The starting design is a 76-residue minibinder that lays two helices against its target, a B box-type domain-containing protein from Thermoprotei. All structures and binding outcomes here are computed, not measured.

Target: MYCEICGKKIRKVKRCKMCGRIVCESDFDEIKKICKICSLTLCELCEKQLAIGYCQRCEKLVCEDCSVKINAGYLCKNCYAYLER

Starting design: NLPSEKEVLRRIKEVFRELKKILKKKVAEERKKGAPPPSPSEFIRMFIRYLILGLNWLRQGMSVREVLDALRQMIQ

Target residues are always labelled as such below; all others belong to the binder. I12 and F16 of helix 1 rest on target L40 and L61, while F43, I44, F47, I48, L51 and I52 of helix 2 cover a largely nonpolar surface that includes target I37, T41, I52 and Y54. Around this core, E5, K20, K24 and R59 form salt bridges.

## R31W

R31, in helix 1, only grazes target A72. Is R31W predicted to improve affinity?

No, predicted affinity drops, and the starting design remains the current lead. The mutant cannot be placed reliably on the target, which so faint an original contact does not explain.

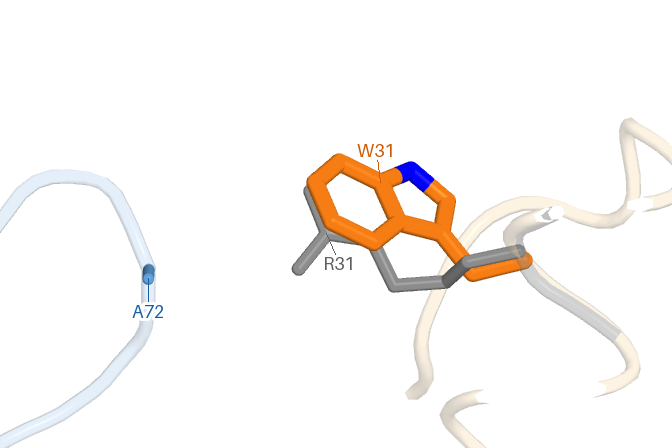
R31W is laid onto the earlier pose near target A72, with the old side chain gray, the new one orange and target residues blue. These views use one predicted model apiece and draw its polar contacts as dashes; the description keeps to bonds found in a majority of the models.

## E5Q, S41H and I52L

E5 pairs with target K36. In helix 2, S41 brushes target I52, and binder I52 rests against target I5 and I37. How would modelled binding shift with E5Q, S41H and I52L together?

It would likely weaken. No dependable pose emerges. Losing a salt bridge or reshaping a nonpolar contact could be responsible, but the effects cannot be separated.

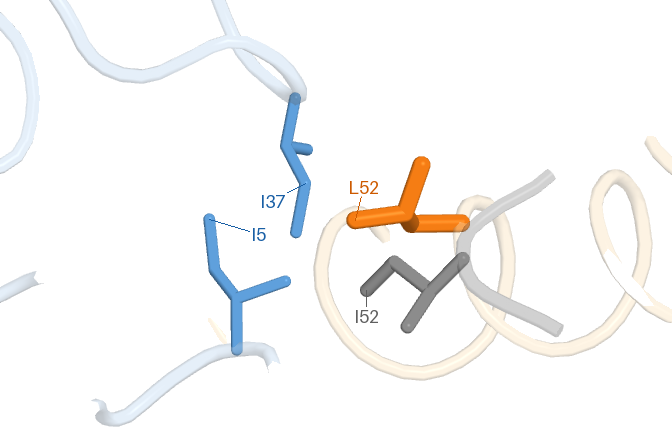
I52L is shown with target I5 and I37.

## K20I

K20, in helix 1, forms a salt bridge with target E44 and a hydrogen bond to the backbone of target E59. Does K20I strengthen predicted binding?

Yes, greatly, and this mutant becomes the current lead. I20 nestles against target Y54 and L61, R17 takes over the lysine's polar contacts, and K21 meets target E59. Some packing by L9, K24 and I48 is lost. The binder probably benefits from covering nonpolar surface while still supplying target E44 with a partner.

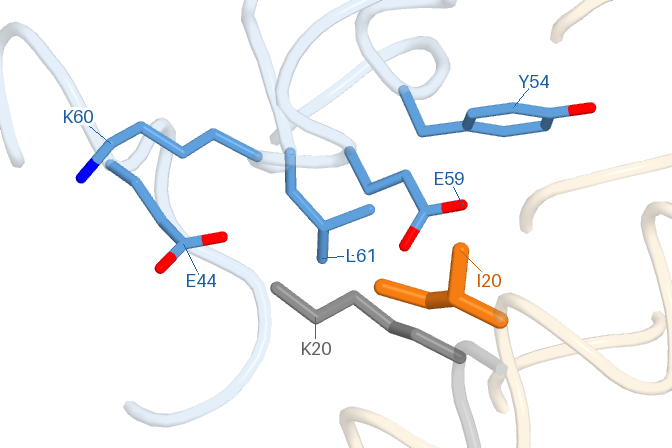
K20I is shown with target E44, Y54, E59 and L61.

## R17K

R17, in helix 1, now engages target E44 and the backbone of target E59. Is computed binding lower or higher after R17K?

Lower. K17 holds no lasting contact, and I20 and F47 both lose touch with target L61. Positive charge alone seems insufficient; arginine's longer reach and broader hydrogen-bonding group may be needed.

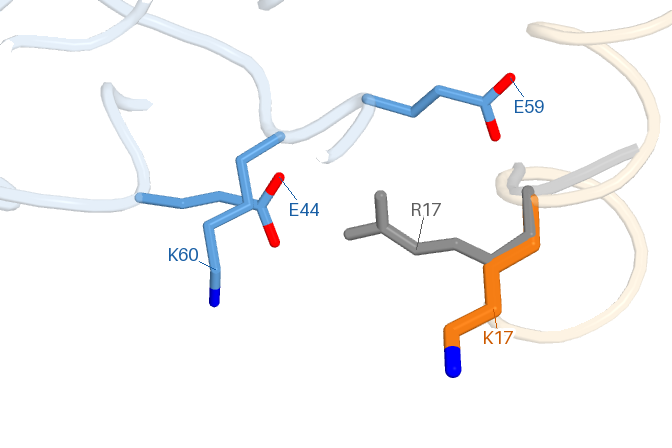
R17K is shown with target E44, E59 and K60.

## N56W

N56, in helix 2, hydrogen-bonds to the backbone of target I5. What is the expected outcome of N56W relative to the current lead?

Binding is likely to be severely impaired. The mutant has no trustworthy placement. A bulky indole probably cannot fit where the small amide approaches the target's main chain.

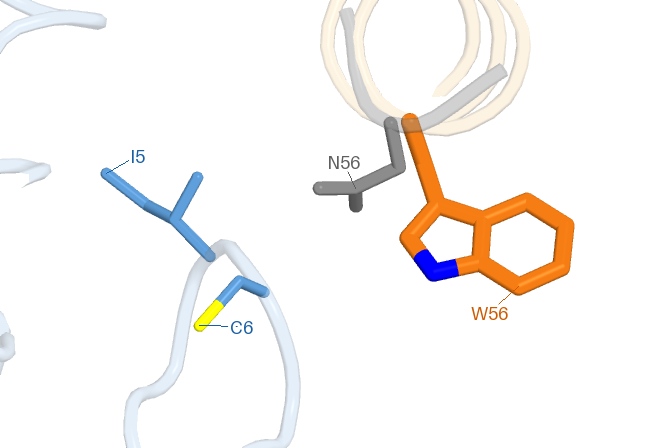
N56W is laid onto the earlier pose beside target I5 and C6.

## F16A

F16, in helix 1, lies against target L61. True or false: the F16A mutant is predicted to bind less tightly than the current lead?

False; it is predicted to bind more tightly, and F16A joins K20I in the current lead. A16 makes no persistent contact itself, but K13 now reaches target L40, I48 regains target T41, and L51 meets target I37. Removing the large ring may let the helices settle more snugly.

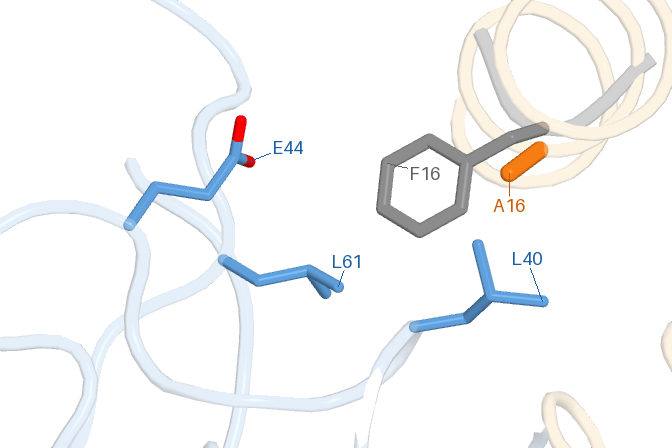
F16A is shown with target L40, E44 and L61.

## F47T

F47, in helix 2, presses on target T41 and L61. Would F47T improve the computed affinity?

No, computed affinity drops sharply. T47 keeps no hold on the target, and the binder shifts. I20 trades target L61 for target G53, K21 replaces K24 against target Y54, and F43 reaches target I52. Threonine is probably too small and polar to fill the ring's place.

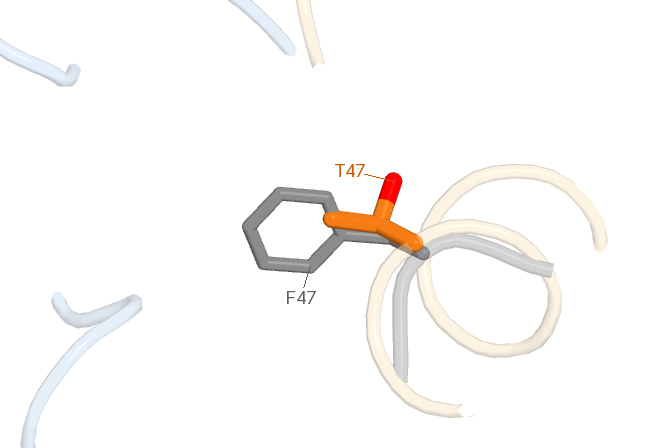
F47T is shown with the old binder laid onto the new pose and no target residue close enough to draw.

## R17N

In the current lead, R17 retains its salt bridge to target E44. How would predicted binding shift if the binder took on R17N?

It would likely weaken a great deal. N17 finds no stable partner, and the binder sits in a different orientation. A short, neutral amide presumably cannot anchor helix 1 to the glutamate.

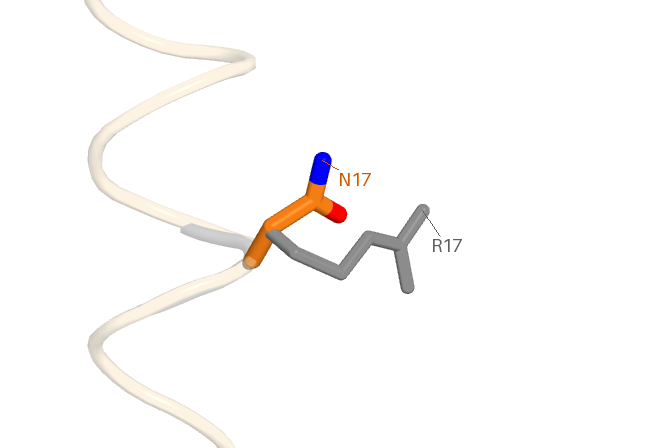
R17N is shown with the old binder laid onto the new pose and no target residue within drawing range.

## K24Y, P40Y and R59N

K24 lies on target Y54 and pairs with target E59, while P40 touches target I52 and Y74. R59 pairs with target D27 and hydrogen-bonds to the backbone of target S26. Do K24Y, P40Y and R59N together strengthen modelled binding?

No, modelled binding gets much weaker, with no well-defined pose. Lost salt bridges and added bulk are both plausible causes, and this mutant cannot distinguish them.

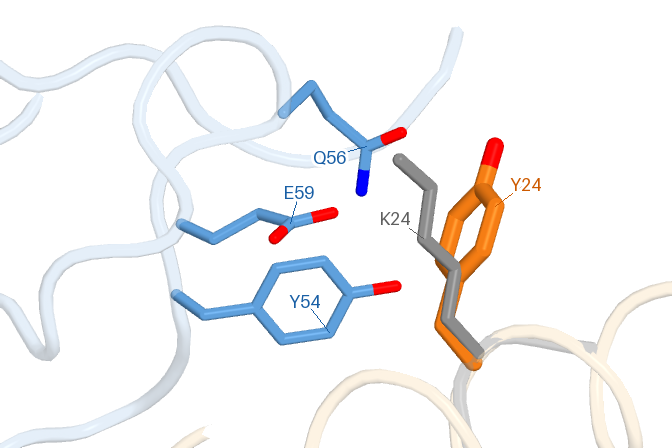
K24Y is laid onto the earlier pose with target Y54, Q56 and E59.

## I44N

I44, in helix 2, sits against target A51 and I52. Is expected binding lower or higher after I44N?

Lower. N44 only skims those residues, while K13 loses target L40 and L51 loses target I37. A polar amide seems a poor match for this nonpolar patch.

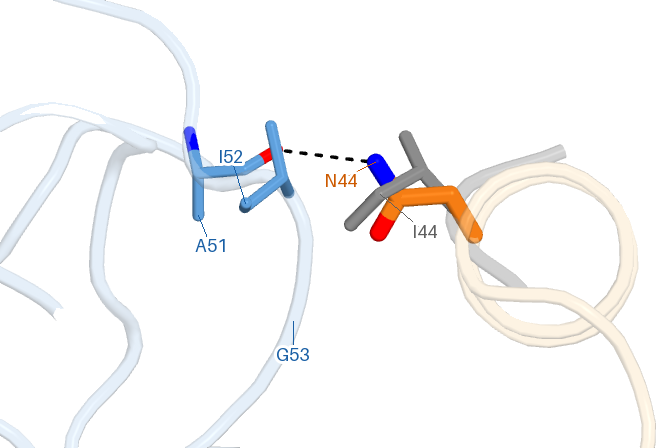
I44N is shown with target A51, I52 and G53.

## R59Q

R59, in helix 2, holds target D27 and the backbone of target S26, but lies near the similarly charged target K36. What outcome is expected from R59Q?

Binding is likely far poorer than the current lead's, and the pose becomes uncertain. Any relief from repulsion appears to be outweighed by losing the salt bridge.

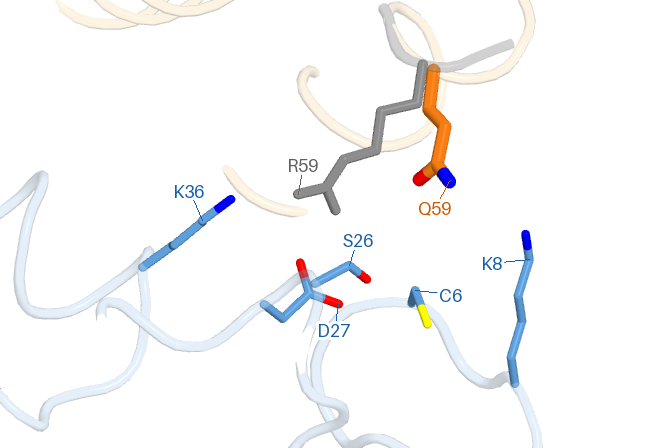
R59Q is laid onto the earlier pose near target S26, D27 and K36.

## R17E

R17 offers its positive charge to target E44. True or false: the R17E mutant is computed to bind less tightly than the current lead?

True, and by a wide margin. E17 makes no sustained contact, and the binder adopts another pose. Reversing the charge probably turns attraction to target E44 into repulsion.

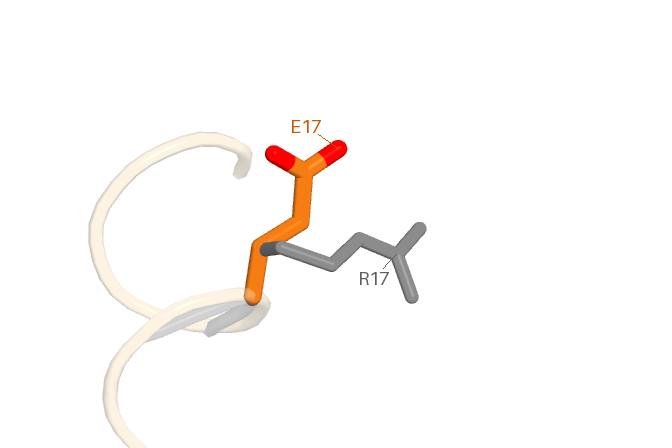
R17E is shown with the old binder laid onto the new pose and no target residue near enough to appear.

## R17M, K24M and R59N

R17, K24 and R59 form salt bridges with target E44, E59 and D27, respectively. Do R17M, K24M and R59N together improve predicted affinity?

No, predicted affinity drops. None of the new side chains engages the target consistently, and the binder lies differently, plausibly because its charged anchors are gone. The contacts do not explain why this costs less than R17N or R59Q alone.

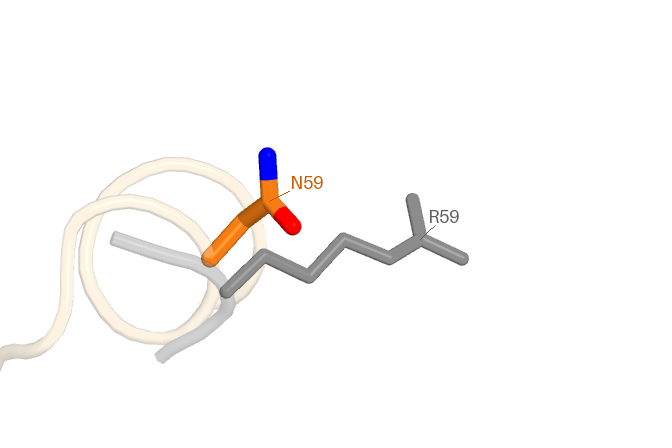
R59N is shown with the old binder laid onto the new pose and no target residue close enough to draw.

## R59Y

R59 reaches into the loop carrying target S26 and D27. How would computed binding shift with R59Y?

It would likely weaken greatly. No reliable pose is found. Tyrosine is large and can donate a hydrogen bond, but it is neutral like glutamine, which again suggests that the charge matters.

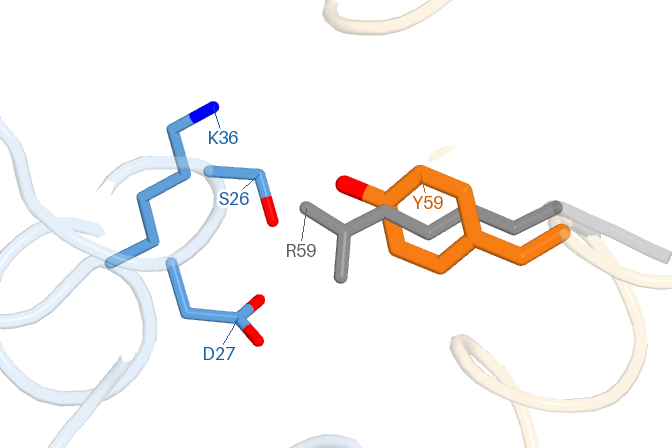
R59Y is laid onto the earlier pose with target S26, D27 and K36.

## K21Y

K21, in helix 1, leans on target E59. Does K21Y strengthen predicted binding?

No, predicted binding gets weaker. Y21 makes only glancing contact with target E59. A flexible, positive side chain probably suits that acidic neighbor better than a rigid ring does.

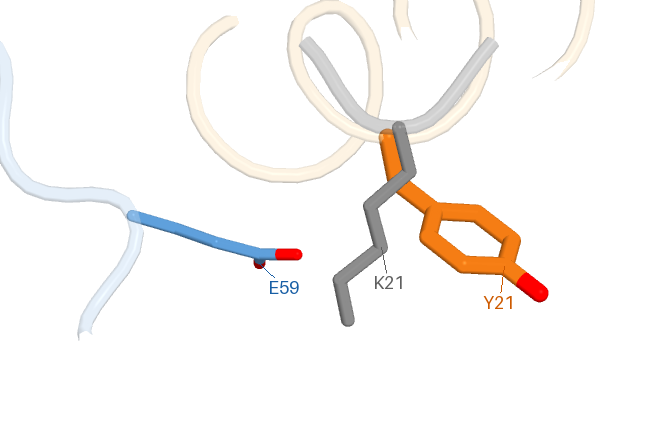
K21Y is shown with target E59.

## L51Y

L51, in helix 2, fits against the helix bearing target I37 and L40. Is modelled binding lower or higher after L51Y?

Much lower. The mutant finds no convincing seat on the target. This part of the core likely lacks room for a larger ring and its hydroxyl.

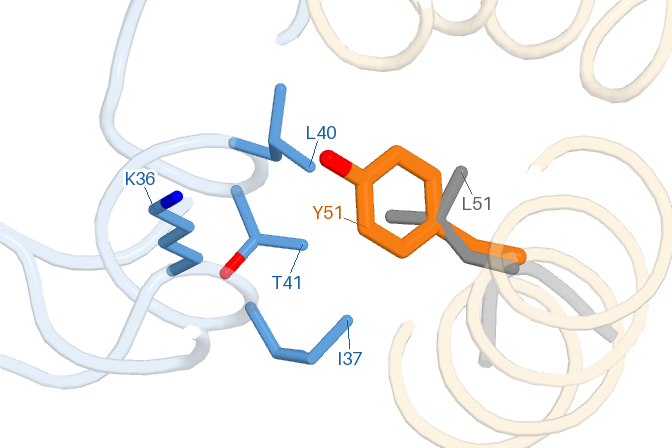
L51Y is laid onto the earlier pose with target K36, I37, L40 and T41.

## R31M

R31 sits at the fringe of the interface, just brushing target A72. What is the expected outcome of R31M?

Binding is likely comparable, and the current lead is kept. M31 has no regular target contact, and packing of K13 on target L40 and L51 on target I37 lapses without evident cost. The charge here seems dispensable, so the earlier penalty may be specific to tryptophan.

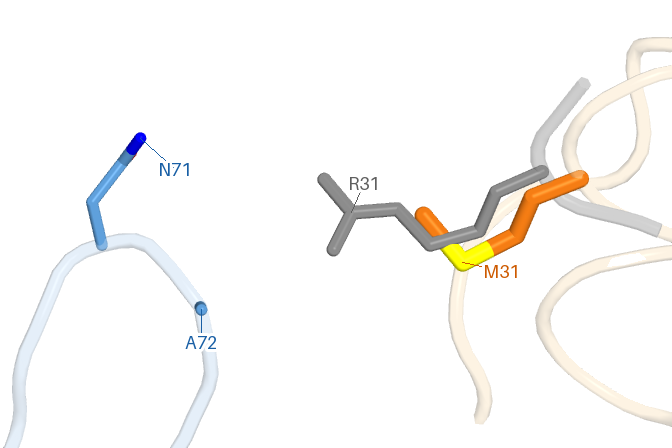
R31M is shown with target N71 and A72.

## I44A

I44 covers target A51 and I52 with its branched side chain. True or false: the I44A mutant is predicted to bind less tightly than the current lead?

True; it is predicted to bind far less tightly. A44 falls short of the target. K13 also loses target L40, I48 loses target T41, and R59 loses its hydrogen bond to target S26. Together with the milder I44N result, this suggests that bulk here helps seat the whole binder.

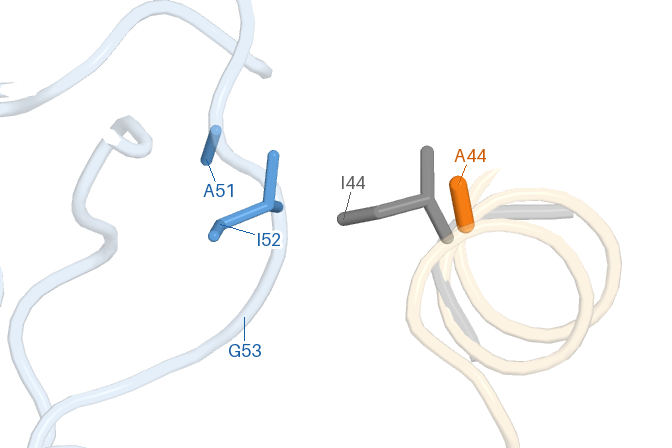
I44A is shown with target A51, I52 and G53.

## I12A, K24R and R45E

I12 touches target L40, and K24 rests on target Y54 while pairing with target E59. R45, in helix 2, has no settled partner. Do I12A, K24R and R45E together improve predicted affinity?

Yes, predicted affinity improves greatly, and this mutant becomes the current lead. In a shifted pose, A12 still touches target L40, R24 lies against target Y54 and Y74 and hydrogen-bonds to the backbone of target I52, and E45 forms a salt bridge with target R21. K13 gains bonds to target E44 and the backbone of target L40, and I20 reaches target A51, although F43, I44 and F47 give up some packing. A closer approach by helix 1 and better charge matching may both help, but no single substitution can be credited.

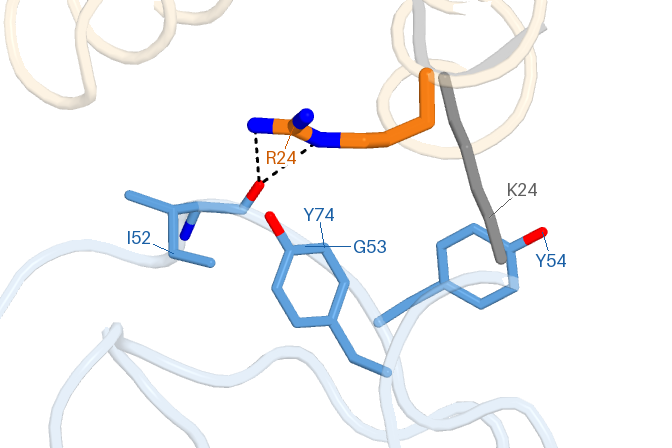
K24R is shown with target I52, G53, Y54 and Y74, the old binder laid onto the new pose.

## What the target asks of a binder

The best design overall carries I12A, F16A, K20I, K24R and R45E. It has a confidently modelled interface and is predicted to bind far better than the start.

Final design: NLPSEKEVLRRAKEVARELIKILRKKVAEERKKGAPPPSPSEFIEMFIRYLILGLNWLRQGMSVREVLDALRQMIQ

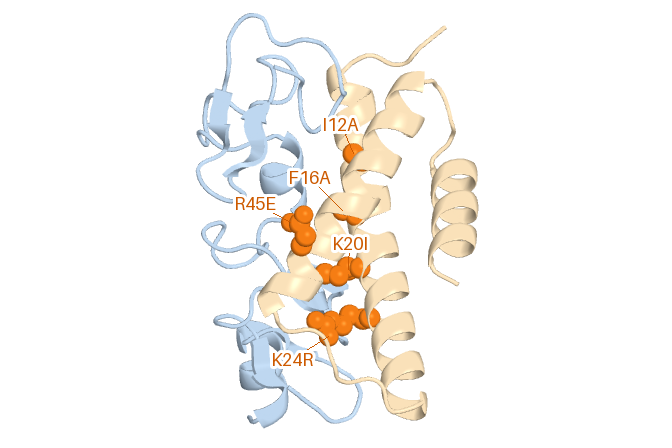
The whole final complex shows the target in pale blue, the binder in pale orange and side chains that differ from the start as orange spheres.

The predictions favor a nonpolar core with carefully matched sizes: isoleucine at 20 against target Y54 and L61, isoleucine at 44 against target I52, phenylalanine at 47 over target T41, and leucine at 51 against target I37 and L40. Bigger is not always better, since alanine is preferred to phenylalanine at 16 and is accommodated at 12.

Around that core, they favor arginine at 17 and 59 for target E44 and D27, lysine at 21 beside target E59, and a small hydrogen-bonding amide at 56 for the backbone of target I5. R24 and E45 are supported only in combination with A12.

The changes to avoid, by these predictions, are shortening or neutralizing the anchoring arginines, placing small or polar residues at 44 or 47, and introducing bulky aromatics at 21, 31, 51 or 56.